# Editing a nanobody against an acylphosphatase

Near the end of a helix in the acylphosphatase of *Pseudothermotoga lettingae* sits an isoleucine whose branched, greasy side chain offers a binder something to grip. The nanobody in this series started out wrapped around it. Every structure and binding effect described here was predicted by computer, and none was measured.

Target sequence: MQALFIKISGRVHGVGFRYFTYKLANKMKIKGYVRNAEDGSVEIHAEAPEEILVEFLKAVSIGPPMATVISVKYERVAGQNFTSFDIVP

Starting nanobody: QWQLVESGGGLVQAGGSLRLSCTASGFNFRISLIGWYRQTAGNEREWVALIDGLGTPYYADSVKGRFTISRDNAKNTVYLQMNSLKPEDTAVYYCTALVPNTSRGERRRYWGQGTPVTVSS

Residues are numbered sequentially along each chain, without an antibody numbering scheme. In the starting model, the binder's W47, L50 and Y58 surrounded that isoleucine, I62. The binder's CDR3 loop formed backbone hydrogen bonds with a target strand at I70, V72 and Y74, while its E44 and D52 made salt bridges to the target's R11 and K58, respectively.

Each round made one edit to the parent sequence, meaning the best design so far. An edit was carried forward only if it improved the prediction.

## Round 1: R109→M

The binder's R109, in CDR3, lay against the target's V69 and I70 and hydrogen-bonded to the backbone of both. Here R109→M was examined, and predicted binding was greatly diminished by it.

The variant could not be placed reliably on the target. Methionine is long like arginine, but its side chain cannot donate a hydrogen bond to V69, which may explain the loss.

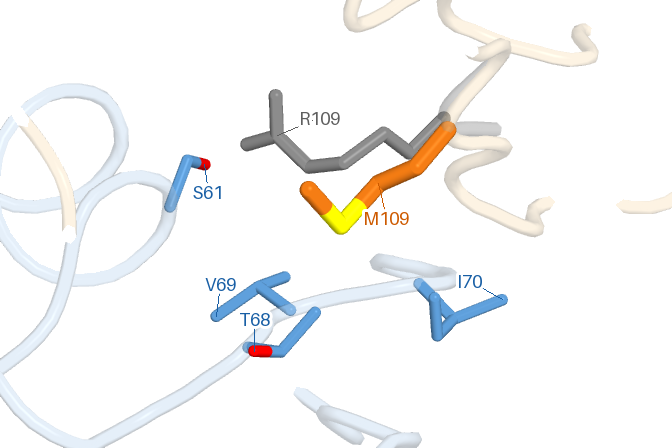
R109→M laid onto the parent's pose, with the old side chain in gray, the new one in orange and target residues S61, T68, V69 and I70 in blue. Dashes in these pictures mark polar contacts in a single prediction; a bond that most other predictions lack is treated as absent in the text.

## Round 2: R107→G

Also in CDR3, R107 paired backbone to backbone with the target's V72. Our model estimated that R107→G sharply diminished binding.

No dependable complex emerged. Glycine can still make backbone hydrogen bonds, but removing the side chain probably left this stretch floppier and with less surface to offer.

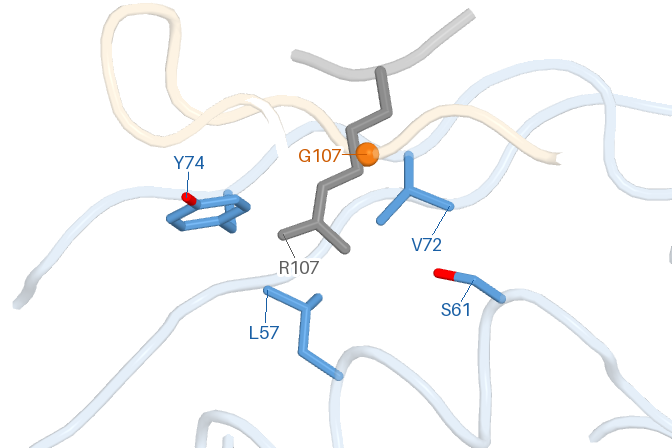
R107→G beside target residues L57, S61, V72 and Y74.

## Round 3: L50→W

L50, in the binder's CDR2, rested on the target's I62. Honestly, the L50→W mutant looked like a big step backward in predicted binding.

Its position on the target was uncertain. Tryptophan is hydrophobic too, but may have been too bulky for a space shared with the binder's W47 and Y58.

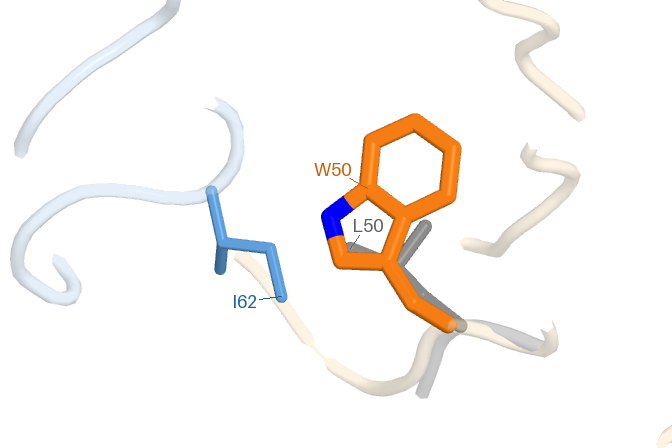
L50→W overlaid on the parent's pose, next to the target's I62.

## Round 4: E106→M

The CDR3 residue E106 leaned on the target's K73. When E106→M was examined, computed binding fell steeply.

The model settled on no clear arrangement. Although no salt bridge had been seen here, glutamate's negative charge may have eased the repulsion between the target's K73 and the binder's nearby R108.

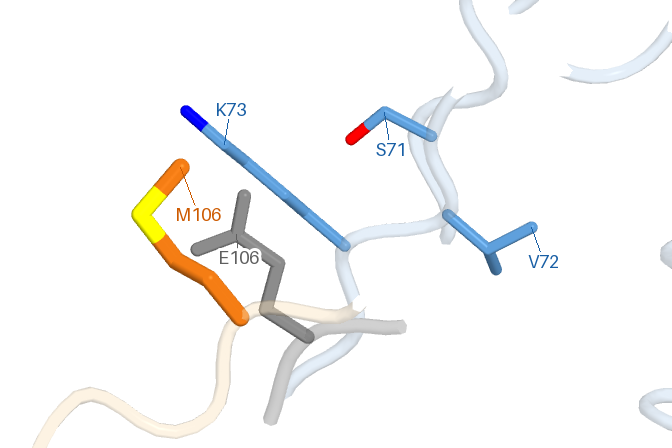
E106→M on the parent's pose, with target residues S71, V72 and K73.

## Round 5: R107→Y

This edit put an aromatic ring in place of R107, the backbone partner of the target's V72. Our model estimated that R107→Y diminished binding.

The complex was too uncertain for its contacts to be read. A rigid ring may fit beside this strand less easily than a flexible chain.

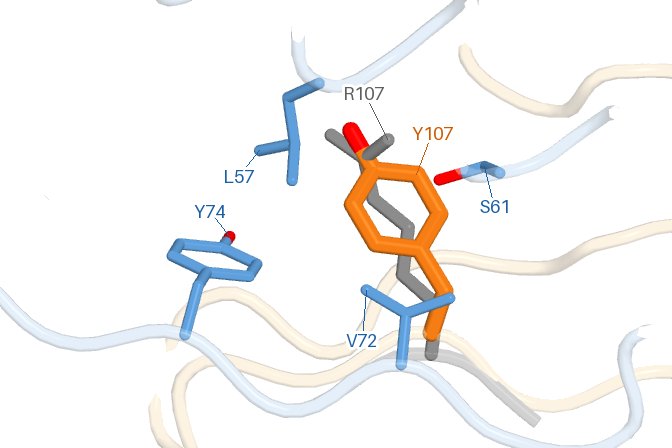
R107→Y among target residues L57, S61, V72 and Y74.

## Round 6: Y58→E

Y58, in CDR2, covered part of the target's I62. The Y58→E mutant looked like a major setback in the predictions.

It had no convincing binding mode. A likely reason is that glutamate removed a broad packing surface and put a charge against a nonpolar side chain.

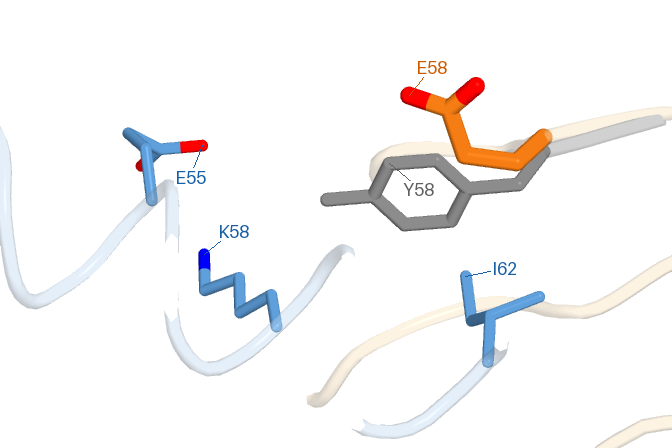
Y58→E superimposed on the parent's pose, near target residues E55, K58 and I62.

## Round 7: L33→I

L33, in CDR1, only grazed the target's I62. Here L33→I was examined, and predicted binding was enhanced by it. The edit joined the parent sequence.

I33 now packed against I62, and the binder's W47 gained a hydrogen bond to the backbone of the target's P64. Isoleucine is the same size as leucine but branches closer to the backbone, so the gain probably came from a better match of shapes.

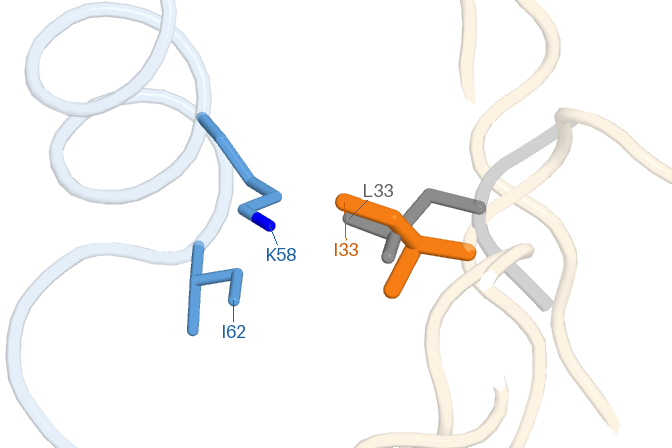
L33→I beside target residues K58 and I62.

## Round 8: E106→W

In the new parent sequence, E106 still lay against the target's K73. Our model estimated that E106→W severely diminished binding.

No trustworthy placement was found. Like methionine, tryptophan removed a negative charge from beside a lysine, and its added bulk apparently did not compensate.

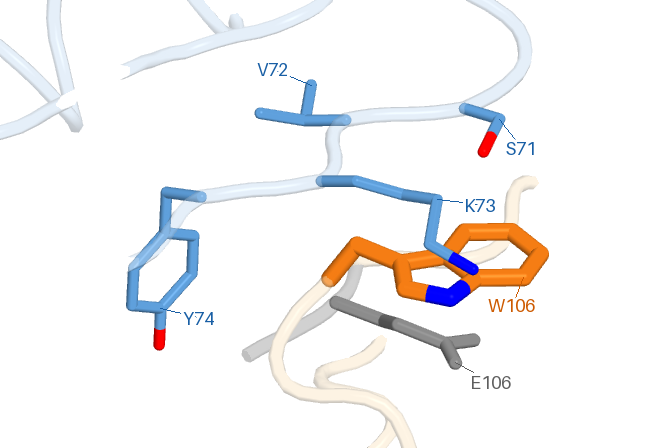
E106→W laid onto the parent's pose, along target residues S71 to Y74.

## Round 9: R107→E

R107 now touched the target's L57 as well as pairing with V72. Honestly, the charge-reversed R107→E mutant looked like a long step backward in modelled binding.

Its contacts could not be established. Glutamate is shorter than arginine and may have brought its charge too close to the hydrophobic L57.

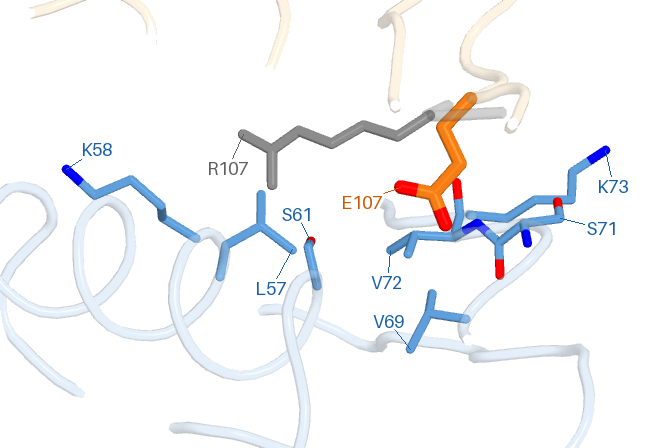
R107→E on the parent's pose, with target residues including L57, K58, V72 and K73.

## Round 10: R109→T

The binder's R109 held the backbone of the target's V69 and I70 and pressed against I70. When R109→T was examined, expected binding dropped heavily.

The model could not seat this variant with confidence. Threonine can donate a hydrogen bond, but was probably too short to reach where arginine did.

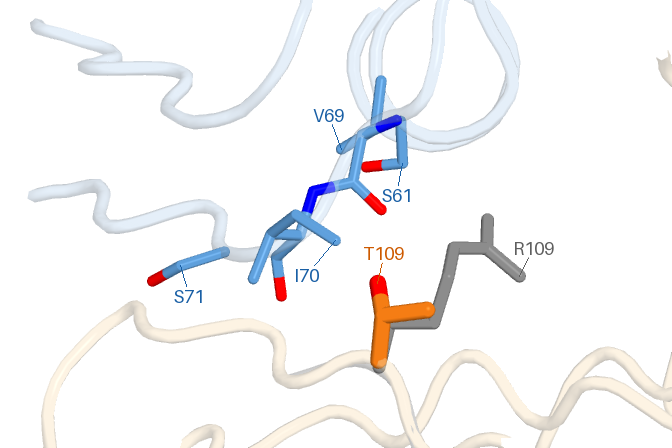
R109→T overlaid on the parent's pose, near target residues S61, V69, I70 and S71.

## Round 11: Y58→T

The binder's Y58 still sat against the target's I62. Our model estimated that Y58→T diminished binding.

T58 only brushed I62, and the binder's W47 lost its hydrogen bond to the target's P64. Together with the glutamate result, this suggested that position 58 benefited from a ring large enough to cover the isoleucine.

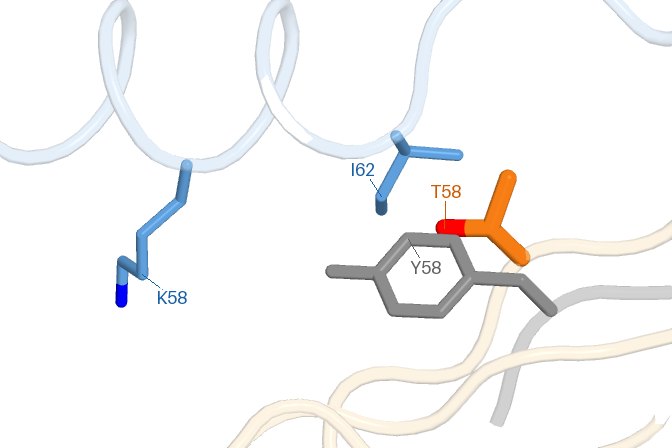
Y58→T next to target residues K58 and I62.

## Round 12: E106→F

This edit replaced E106, the neighbour of the target's K73, with phenylalanine. The E106→F mutant looked far worse in predicted binding.

Yet F106 packed against the target's S71 and K73. Elsewhere, the binder's Y37 gained a hydrogen bond to the backbone of the target's A67, and its E46 met the target's M66. These added contacts did not explain the result, though the lost charge, common to all three edits here, might.

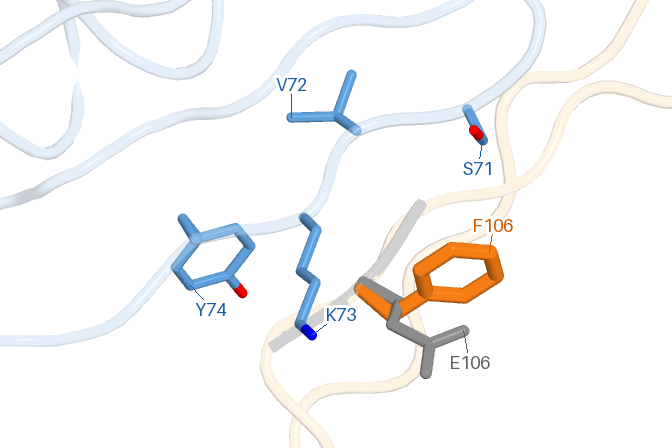
E106→F alongside target residues S71, V72, K73 and Y74.

## Round 13: L98→W

L98, in CDR3, nestled against S61 on the target's helix. Here L98→W was examined, and computed binding was much diminished by it.

No reliable complex resulted. Leucine already reached the helix, so a double ring plausibly crowded it.

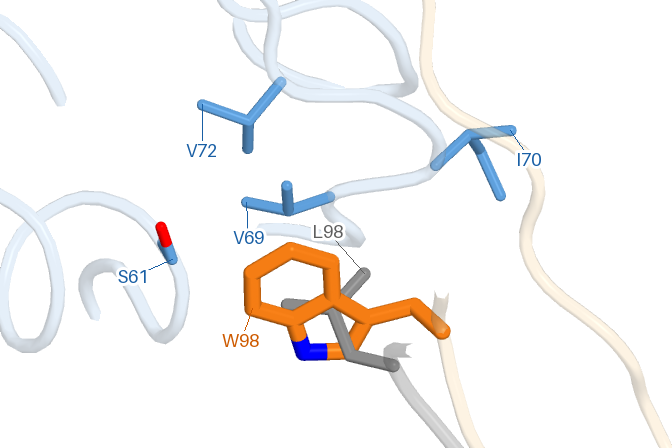
L98→W on the parent's pose, with target residues S61, V69, I70 and V72.

## Round 14: R109→W

Tryptophan was next tried in place of R109, which hydrogen-bonded to the target's V69 and I70. Our model estimated that R109→W greatly diminished binding.

The binding geometry was left unresolved. Tryptophan's hydrogen-bond donor is fixed in a rigid ring and probably could not be aimed at V69 as arginine's was.

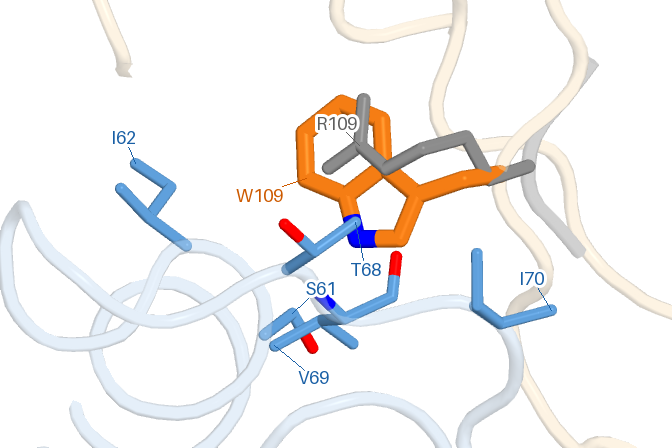
R109→W laid onto the parent's pose, near target residues S61, I62, T68, V69 and I70.

## Round 15: R109→Y

The same arginine, with its hold on the target's V69 and I70, was changed to tyrosine. Honestly, the R109→Y mutant looked like a large step backward in the predictions.

Again there was no credible fit. With flexible, small and aromatic replacements all faring badly, the position seemed to need arginine's combination of reach and hydrogen bonding.

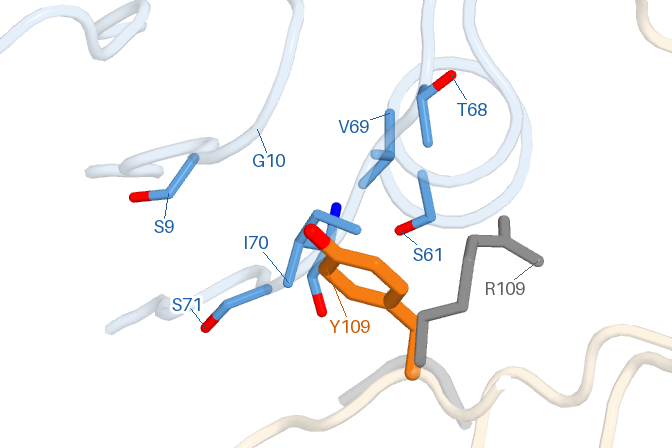
R109→Y overlaid on the parent's pose, with target residues including S61, T68, V69 and I70.

## Round 16: R107→M

The binder's R107 touched the target's L57 and shared a backbone hydrogen bond with V72. Here R107→M was examined, and predicted binding was greatly enhanced by it. The edit entered the parent sequence alongside I33.

M107 kept the backbone bond and packed against the target's L57, V72 and Y74. This largely hydrophobic patch apparently suited a long, flexible, uncharged chain. That reading also fit the earlier variants, since glycine offered no packing, tyrosine was rigid, and glutamate and arginine were charged.

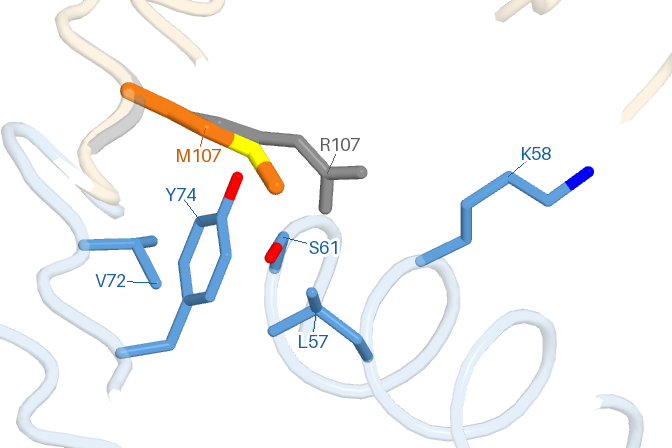
R107→M among target residues L57, K58, S61, V72 and Y74.

## Round 17: M107→S

The new M107, spanning the target's L57, V72 and Y74, was shortened to serine. Our model estimated that M107→S sharply diminished binding.

S107 retained the backbone bond to V72 but lost the packing, which suggested that methionine's advantage lay in filling the patch.

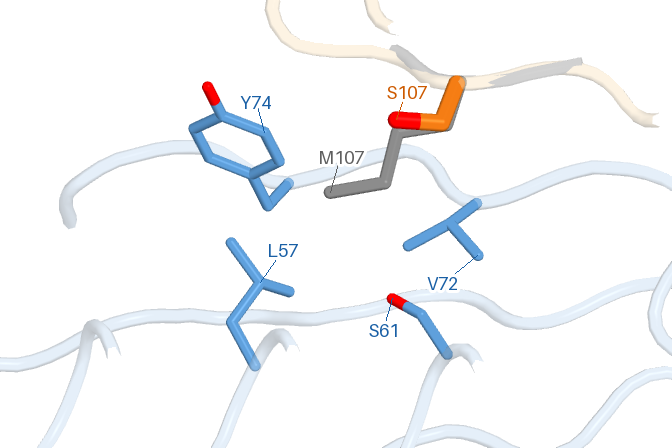
M107→S beside target residues L57, S61, V72 and Y74.

## Round 18: T102→Y

T102, in CDR3, made only glancing contact with the target's Y74. The T102→Y mutant looked like an improvement in predicted binding, and the edit was kept.

Y102 also merely skimmed Y74, so the contacts did not account for the gain.

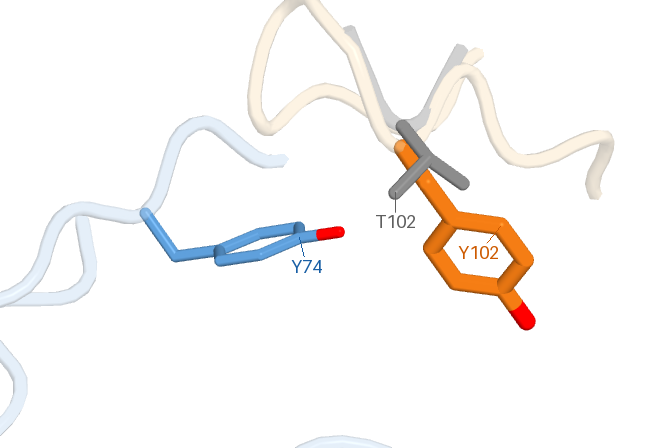
T102→Y near the target's Y74.

## L33→I, T102→Y and R107→M together

The best design carried these three edits. It was predicted to bind far better than the start, and its interface was modelled with confidence.

Final nanobody: QWQLVESGGGLVQAGGSLRLSCTASGFNFRISIIGWYRQTAGNEREWVALIDGLGTPYYADSVKGRFTISRDNAKNTVYLQMNSLKPEDTAVYYCTALVPNYSRGEMRRYWGQGTPVTVSS

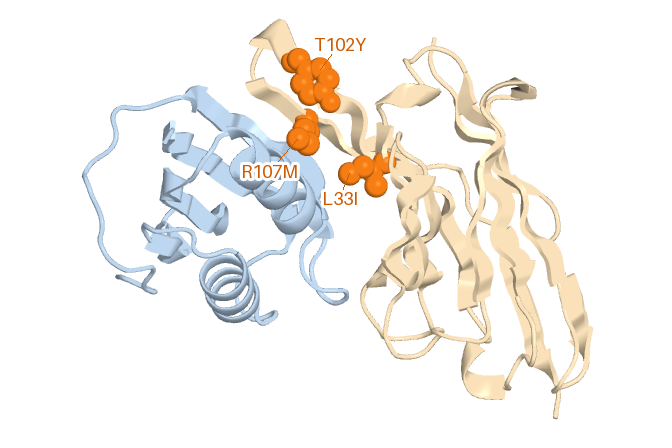
The whole final complex, with the target in pale blue, the binder in pale orange and the side chains that differ from the start as orange spheres.

Around the target's I62, the predictions favor a snug hydrophobic collar made of the binder's I33, W47, L50 and Y58, with medium-sized aliphatic chains at 33 and 50 and a ring at 58. Beside it, the binder's L98 covers the target's S61. The salt bridges from E44 and D52, and the packing of Y37 and W111 on the target's T68, persisted but were never tested by an edit.

Along the target's strand, the predictions favor CDR3 backbone pairing supported by particular side chains: glutamate at 106 beside the target's K73, a flexible hydrophobic methionine at 107 on its L57, V72 and Y74, and arginine at 109 reaching the backbone of its V69. Tyrosine is preferred to threonine at 102, for no evident reason. The changes to avoid, on these predictions, are tryptophan at 50 or 98, a smaller polar residue at 58, a hydrophobic one at 106, anything tiny, charged or aromatic at 107, and giving up the arginine at 109.